# Interface mutations in an antibody Fv modelled against a CPCC domain protein

Target, a cysteine-rich CPCC domain-containing protein from Bacillota: MGYRCLCCGYLTLPVPDREAIGYICPVCFWENDVFLKKYTHKSACNRSLTLQEGEKNFIKFGACQERLVQYVREPKEEEIPPYYS

Starting Fv: VH: EVQLVESGAEVKKPGASVKVSCKASGYTFTSYAIHWVRQAPGQRLEWMGWIGPDPDVNKYSQKFQDRVTITRDTSASTAYMELSSLRSEDTAIYYCARELRKSSSFSVAFPDPALAYWGQGTLVTVSS VL: QSALTQPASVSGSPGQSITISCTGTSSNVGYIRSASWFQQHPGKAPKLMLYDVSKRPSGVSSRFSGSKSGNTASLTISGLQAEDEADYYCSSYKYPFRLVFGGGTKLTVL

Here is the predicted structure of the unmutated complex.
């Protein structure tokens, strides 16, 4: 079972996000940044995008940055999170 | 009590646009996503798209992507669906629907097929 | 063609049980995930009967139950009654960030 990518929400991380130093999510191509404290803080390793911007880009284009859309893949079944109440 | 009240029936000519409104009451409008679903006479339900509590978070069915725009006005507690370049096959009842559960406050909200509350439907007739 | 396949019609007699299937196509396009079921009587808006495969919203009879096996979700209605005669739709998440409805099943109570 994978752990949740903070940008796209799919369970693609091999370890919890706080431990996934520099891991690049294969579904949205966000590079996990353990130094981010807030959803609105800029991430230098993601061209100064915030998680908020990366999320919106992913929904709109299919990758956290439009230029990266050719490198992503669809999530596997097990990477799709269940709905929690 | 949760209510979704849609705007009245519309008659349109081919090539025109229609904008249907969905006024919400009885809940915190900014906590839930709204979906639009249509049904042509005697036909199946078709999902058209959704909009999250954040109006920049939306997605459309591939079939409608080039013609549909879904928006929301939080000050009016109202969602809108606009369909352009109307054809006779767009004659249908257009429903708005609210998800059962609050959208996640976490960064990404997945659309939820648990559509618990529905508007009364808006008939849009497209005829020449 | 819908990415979720339902039989066009199902029939049963009062008191019987019936099952309506909803099968996704092979691929992420039609994969069943957290299926919902809707009942629709003529001229009315759909009503949510089940969500998350098997959960009932408040006010829905326990005669309605749901299950999933592989890529097929099933709605079972026990103790059929005349008011159960309606159209039934399944719905599921569809990657990316979309939903899909099945084609619908007309239930006739004979």
């Amino acid at each position: 079972m994978g752990y949740r990518c903070l940008c796209c929400g799919y369970l693609t991380l091999p370890v919890p996000d706080r431990e996934a130093i520099g891991y690049i999510c294969p579904v949205c191509f966000w590079e996990n940044d353990v130094f981010l404290k807030k959803y609105t803080h800029k991430s230098a390793c993601n061209r100064s995008l915030t998680l908020q911007e990366g999320e919106k880009n992913f929904i709109k284009f299919g990758a956290c940055q439009e230029r990266l859309v050719q490198y992503v893949r669809e999530p596997k079944e097990e990477e799709i999170p269940p709905y929690y109440s | 009590e949760v209510q979704l009240v849609e705007s009245g029936a519309e008659v349109k000519k081919p090539g025109a646009s229609v904008k249907v409104s969905c006024k919400a009451s009885g809940y915190t409008f900014t906590s839930y996503a709204i979906h639009w679903v249509r049904q042509a006479p005697g036909q199946r339900l078709e999902w058209m798209g959704w909009i999250g509590p954040d109006p920049d978070v939306n997605k459309y069915s591939q079939k409608f992507q080039d013609r549909v725009t879904i928006t929301r006005d939080t000050s009016a507690s109202t969602a809108y669906m606009e369909l352009s370049s109307l054809r006779s096959e767009d004659t249908a009842i257009y429903y708005c629907a609210r998800e059962l559960r609050k959208s996640s406050s976490f960064s990404v909200a997945f659309p939820d097929p648990a559509l618990a509350y529905w508007g009364q439907g808006t008939l849009v007739t497209v005829s020449s | 063609q819908s990415a979720l396949t339902q039989p066009a019609s199902v029939s049963g007699s009062p008191g019987q049980s019936i099952t309506i299937s909803c099968t996704g196509t092979s691929s992420n396009v039609g994969y069943i995930r957290s299926a919902s079921w809707f009942q629709q009587h003529p001229g009315k808006a759909p009503k949510l009967m089940l969500y998350d495969v098997s959960k009932r919203p408040s006010g829905v009879s326990s005669r309605f139950s749901g299950s999933k096996s592989g890529n097929t979700a099933s709605l079972t209605i026990s103790g059929l009654q005349a008011e159960d005669e309606a159209d039934y739709y399944c719905s599921s998440y569809k990657y990316p960030f979309r939903l899909v409805f099945g084609g619908g099943t007309k239930l006739t109570v004979l």

The modelled site spans the target's N-terminal loop (Arg4 to Tyr10), the nearby Tyr39, a helix carrying Glu55, Phe58 and Ile59, and the C-terminal tail from Glu74 to Ser85. CDR-H3 reaches from the N-terminal loop to the tail, CDR-H2 lies against the helix, and VL meets the tail, Tyr10 and the helix.

Numbering is sequential along each chain and follows no antibody scheme. Binder residues are marked VH or VL, and all other residues belong to the target. Each mutant is built on and compared with the working design, the best one so far. Nothing here is measured in the laboratory: structures and outcomes alike are computed.

## CDR-H2 and CDR-H3

Applied to the starting Fv, VH Lys59Arg + Val108Gln is predicted to be detrimental to binding. Beforehand, VH Lys59 hydrogen-bonds to the backbone of the target's Ile59, and VH Val108 rests against Cys8 and Glu55. The mutant cannot be placed reliably on the target, so its contacts are unknown. A bulkier cation may miss the backbone, or a polar glutamine may fit poorly where valine sat, but the two effects cannot be separated.

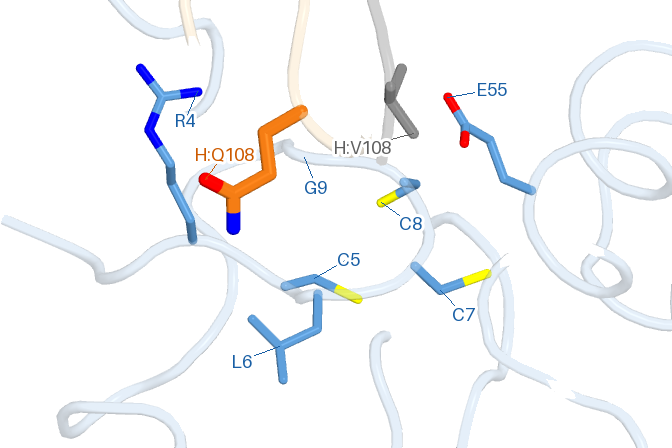
VH Val108Gln near the target's Cys8 and Glu55, with the old side chain in gray, the new one in orange and target residues in blue. Dashes in these pictures mark polar contacts in a single prediction; only those that persist from model to model count as bonds in the text.

After VH Asp54Leu + Pro113Ala, the Fv is expected to hold the target more loosely than the working design does. VH Asp54 forms a salt bridge with Lys56, which leucine cannot make. VH Pro113 lies against Tyr83, and alanine offers less surface and a more flexible backbone. No dependable binding geometry emerges, and either mutation could be responsible.

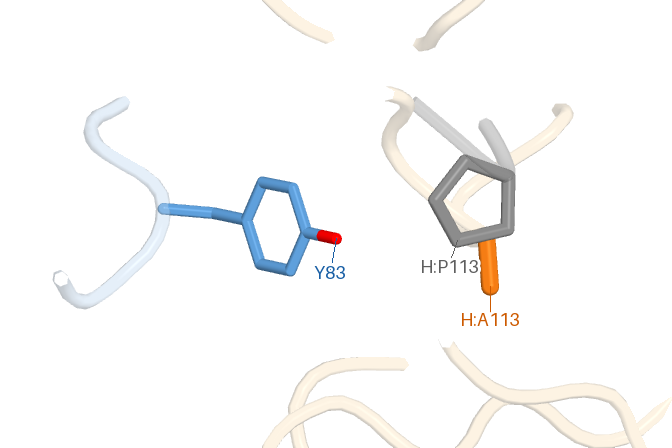
VH Pro113Ala beside the target's Tyr83.

The next mutant, VH Phe106Glu + Pro113Met, has weaker predicted binding than the working design. VH Phe106 originally leans on Arg4. Glutamate could in principle pair with that arginine, but it gives up the aromatic ring, while methionine removes the rigid proline next to Tyr83. The modelled complex is too uncertain to show whether an ion pair forms or which mutation is costly.

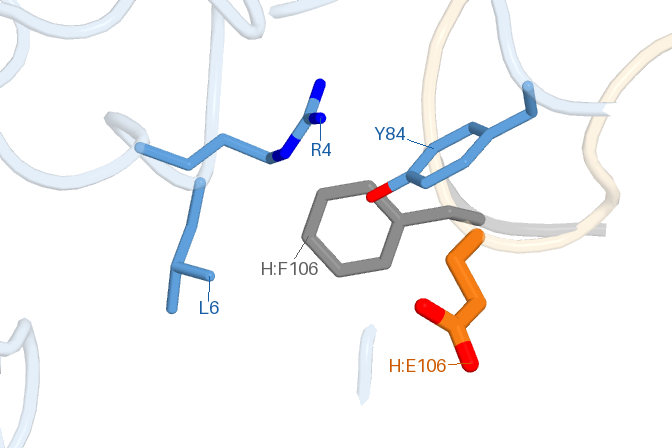
VH Phe106Glu with the target's Arg4, Leu6 and Tyr84.

## The target's C-terminal tail and Tyr10

The VL Arg33Glu mutant is modelled to associate with the target less readily than the working design, and its position is unresolved. VL Arg33 lies along Ile80 and donates a hydrogen bond to its backbone. Glutamate cannot act as that donor, and it probably also brings an unwelcome negative charge toward the acidic stretch around Glu77.

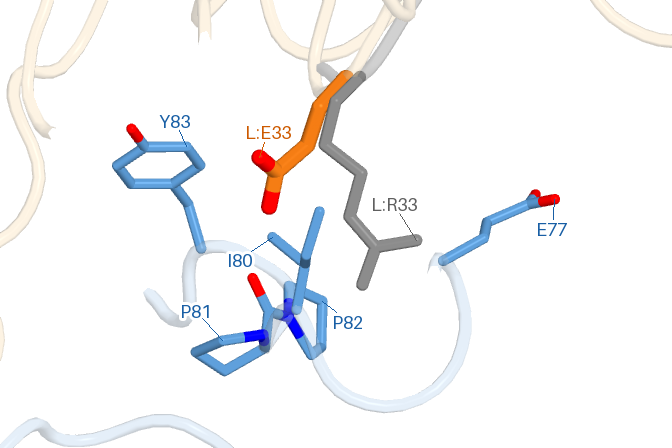
VL Arg33Glu, overlaid on the earlier design's pose, near the target's Glu77, Ile80 and Tyr83.

Carrying VH Asp112Leu, the Fv underperforms the working design in predicted binding. VH Asp112 touches Tyr83, and a hydrophobic residue might seem a natural partner for that ring, yet the mutant finds no convincing placement. The aspartate may have a polar or loop-shaping role that this contact does not reveal.

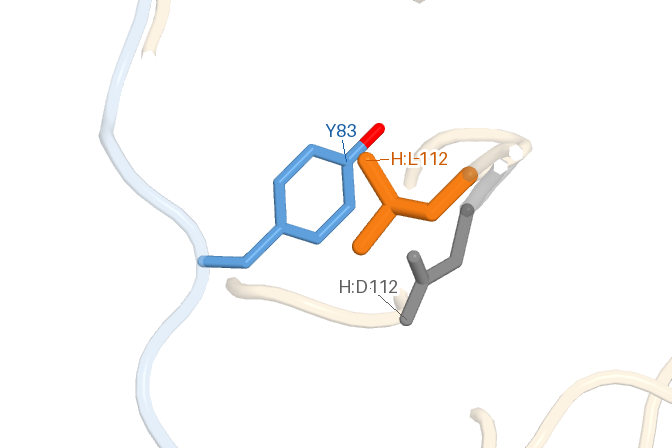
VH Asp112Leu, overlaid on the earlier design's pose, next to the target's Tyr83.

With VL Tyr93Phe, computed binding suffers. The mutation removes only a hydroxyl group, and with it the hydrogen bond from VL Tyr93 to the target's Tyr10. The mutant's orientation is uncertain, which suggests that the starting interface leans on this bond.

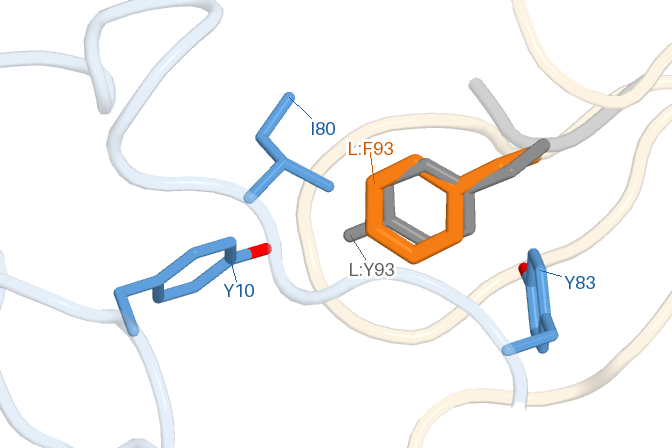
VL Tyr93Phe among the target's Tyr10, Ile80 and Tyr83.

VH Arg101Leu is predicted to be unfavorable for binding. VH Arg101 contacts Ser85, the last residue of the target chain, and the leucine mutant yields no trustworthy complex. A long, positively charged side chain plausibly suits this polar chain end better than a short, branched hydrocarbon. The starting Fv remains the working design.

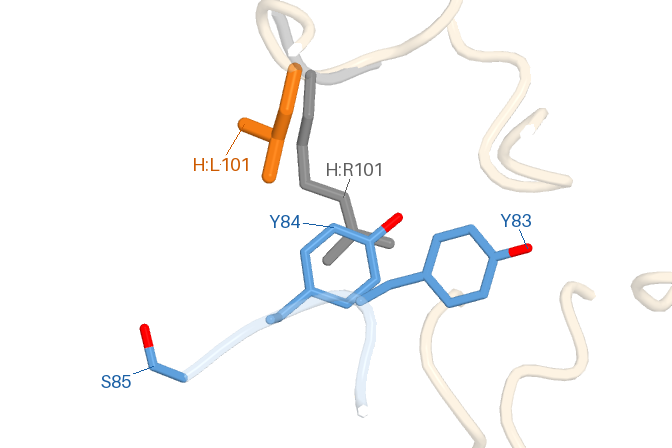
VH Arg101Leu near the target's Tyr83, Tyr84 and Ser85.

## The N-terminal loop and the helix

After VH Ser105Arg + VL Tyr93Phe, the Fv is expected to grip the target more tightly than the working design does. VH Ser105 has no stable contact, whereas arginine reaches far enough to form a salt bridge with Glu55 and a hydrogen bond to the Leu6 backbone, linking helix and loop. VL Phe93 only grazes Tyr10 and Ile80.

The Fv also shifts on the target. VH Phe106 gains Gly9 and VH Val108 trades Cys8 for Ile59, while the salt bridge from VH Asp56 to Lys56 and the packing of VH Ser107 on Tyr39 disappear. Because VL Tyr93Phe is unfavorable alone, the arginine is the likely source of the gain, although it is not tested by itself. Both mutations enter the working design.

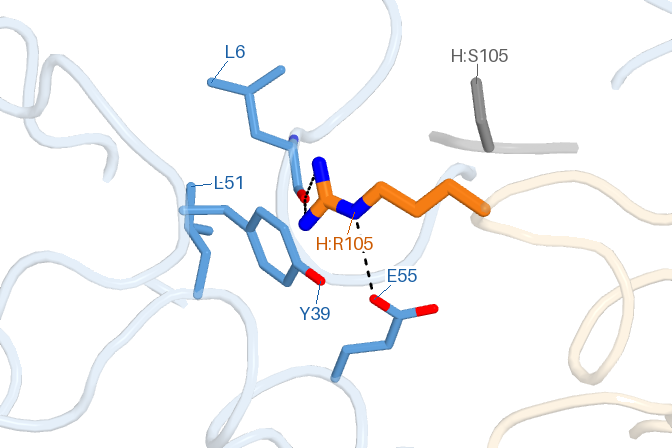
VH Ser105Arg with the target's Leu6, Tyr39, Leu51 and Glu55.

For VH Arg105Asn + Phe106Tyr, predicted binding is far weaker than that of the working design, and no reliable arrangement is found. Asparagine is uncharged and probably too short to span Leu6 and Glu55 as VH Arg105 does. Tyrosine adds a hydroxyl to a ring that sits against Arg4, Leu6 and Gly9, where there may be little room. The share due to each mutation is unknown.

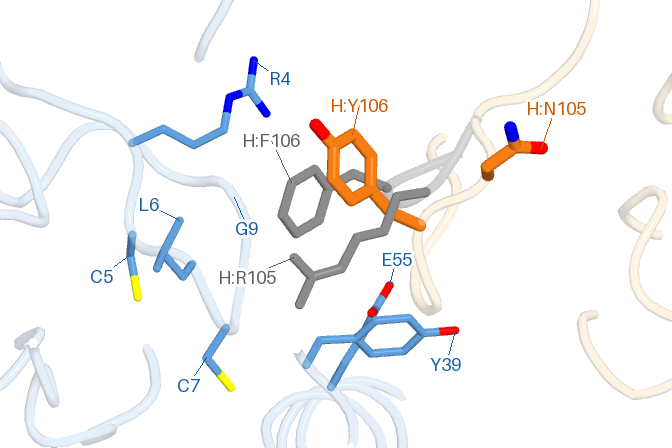
VH Arg105Asn + Phe106Tyr, overlaid on the earlier design's pose, near the target's Arg4, Leu6, Gly9 and Glu55.

The VH Pro55Trp mutant is modelled to associate about as readily as the working design. Neither proline nor tryptophan makes a lasting target contact here, so the large ring apparently adds nothing. Elsewhere, VH Arg101 and the backbone of VH Pro111 pick up contacts with Tyr83, without net benefit. The mutation is not retained.

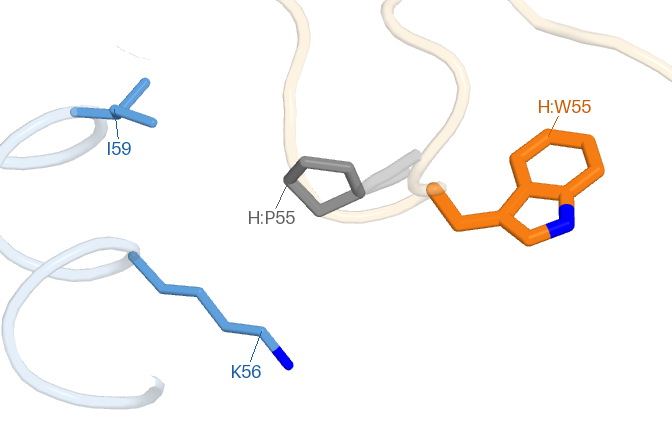
VH Pro55Trp with the target's Lys56 and Ile59.

Carrying VH Phe106Gly, the Fv falls far short of the working design in predicted binding and has no well-defined placement. Glycine removes the whole side chain that covers Arg4, Leu6 and Gly9, and may also loosen CDR-H3. This single mutation shows that the position matters, in keeping with the two double mutants that also replace the phenylalanine.

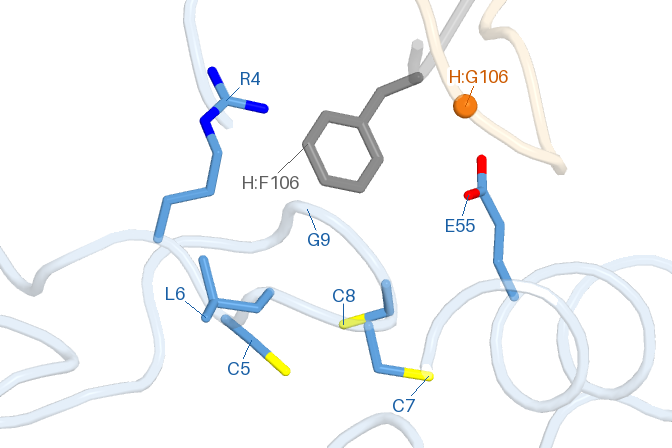
VH Phe106Gly, overlaid on the earlier design's pose, against the target's loop from Arg4 to Gly9.

With VH Ala109Val, computed binding improves. Alanine just brushes Cys8 and Tyr10, while valine settles against Gly9, Tyr10 and Pro81. Its extra methyl groups appear to fill a small nonpolar space between the N-terminal loop and the tail. The neighboring VH Phe110 cedes Tyr10 and Pro81, and CDR-H2 engages the helix, with VH Trp50 on Ile59 and VH Pro55 on Lys56 and Ile59. Valine joins the working design.

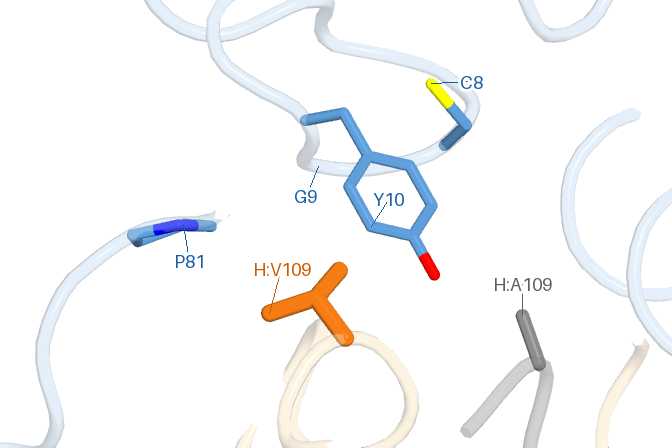
VH Ala109Val, with the old binder overlaid on the new pose, near the target's Cys8, Gly9, Tyr10 and Pro81.

Applied to this working design, VH Pro55Trp is predicted to be detrimental to binding. VH Pro55 now contacts the target's Glu55, Lys56 and Ile59. Tryptophan keeps the first two but loses Ile59, while VH Phe110 regains Pro81. Bulk that is harmless away from the target seems to fit less well once this position meets the helix, and proline stays.

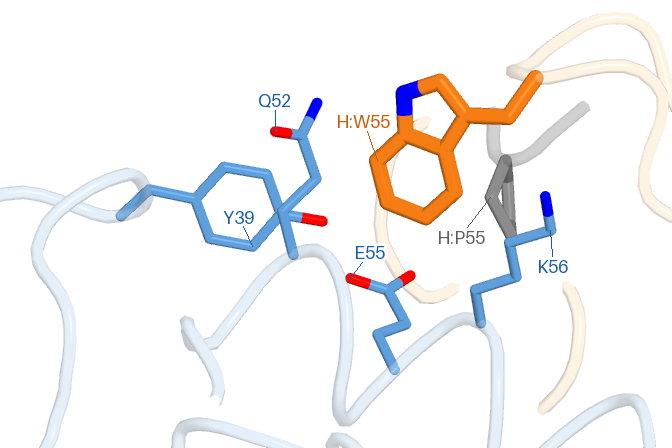
VH Pro55Trp, with the old binder overlaid on the new pose, near the target's Gln52, Glu55 and Lys56.

## CDR-H3 at Tyr83 and Tyr84

After VH Arg101Lys, the Fv is expected to hold the target more tightly than the working design does. VH Arg101 by now lies against Tyr83 and hydrogen-bonds to it. Lysine instead bonds to the Tyr83 backbone and rests on Tyr84, which VH Leu100 also engages. VH Lys59 gains packing on Ile59 and VH Phe110 on Gly9, although VH Trp50 and VH Pro55 lose their recently gained helix contacts. Together with the leucine mutant, this suggests that the position favors a cationic hydrogen-bond donor, with the slimmer lysine fitting the tail better. Lysine is carried forward.

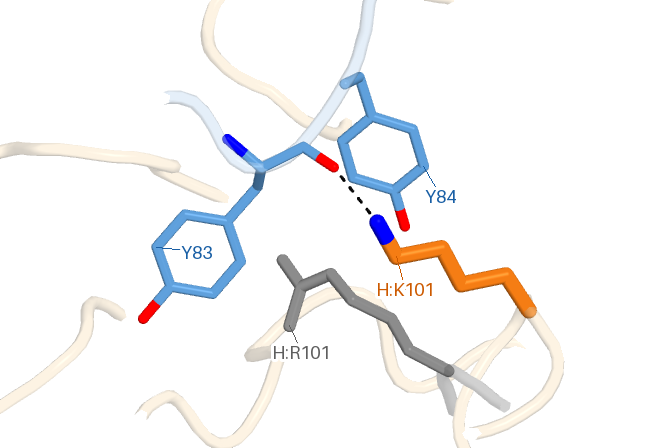
VH Arg101Lys with the target's Tyr83 and Tyr84.

Revisited in this background, VH Asp112Leu has far weaker predicted binding than the working design. VH Asp112 touches both Tyr83 and Tyr84 and hydrogen-bonds to the latter, whereas leucine makes no persistent contact. VH Leu100 and VH Lys101 also lose Tyr84, and the lysine's bond to the Tyr83 backbone breaks. New contacts from VH Asp54 to Lys56 and from VH Val109 to Ile59 do not compensate. The aspartate appears to organize the whole grip on the tail, and it is kept.

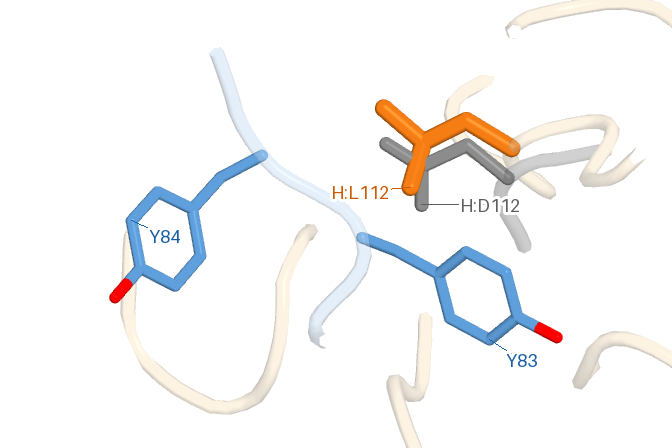
VH Asp112Leu with the target's Tyr83 and Tyr84.

## The assembled interface

The best design overall carries VH Arg101Lys + Ser105Arg + Ala109Val + VL Tyr93Phe. Its predicted binding is far better than that of the starting Fv, and its interface is modelled with confidence.

Final Fv: VH: EVQLVESGAEVKKPGASVKVSCKASGYTFTSYAIHWVRQAPGQRLEWMGWIGPDPDVNKYSQKFQDRVTITRDTSASTAYMELSSLRSEDTAIYYCARELKKSSRFSVVFPDPALAYWGQGTLVTVSS VL: QSALTQPASVSGSPGQSITISCTGTSSNVGYIRSASWFQQHPGKAPKLMLYDVSKRPSGVSSRFSGSKSGNTASLTISGLQAEDEADYYCSSFKYPFRLVFGGGTKLTVL

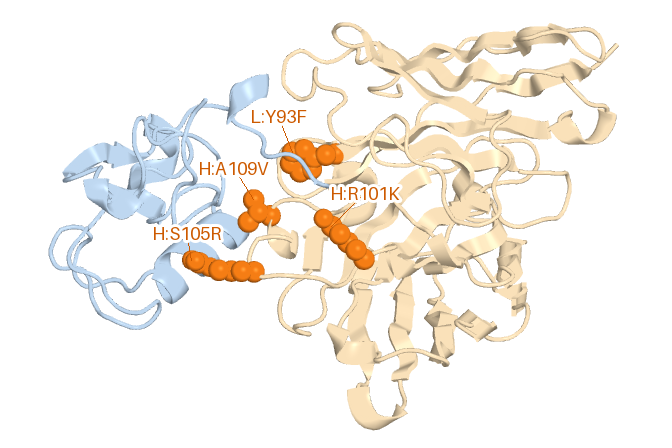
The whole final complex, with the target in pale blue, the binder in pale orange and side chains that differ from the start as orange spheres.

On the N-terminal side of the site, the predictions favor a long cation at VH 105 that bridges Glu55 and the Leu6 backbone. They also favor phenylalanine at VH 106 over Arg4, Leu6, Cys8 and Gly9, and a compact hydrophobe such as valine at VH 109 against Tyr10. VH Phe110 and VL Tyr95 each span Tyr10 and the tail, while VH Lys59, VH Val108 and VL Phe97 cover Ile59, although none of these is tested singly.

At the tail, they favor polar groups set among packing contacts: lysine at VH 101 for the Tyr83 backbone, aspartate at VH 112 for Tyr84, and arginine at VL 33 for the backbones of Glu77 and Ile80. VL Lys68 adds a salt bridge with Glu77, and VL Tyr51, Asp52 and Lys55 surround Tyr84.

They disfavor leucine at VH 101 or VH 112, an acid at VL 33, loss of the ring at VH 106, and tryptophan at VH 55 when it meets the helix. Removing the VL 93 hydroxyl is tolerated here only alongside VH Arg105, so a mutation's predicted value should be checked again whenever the surrounding interface changes.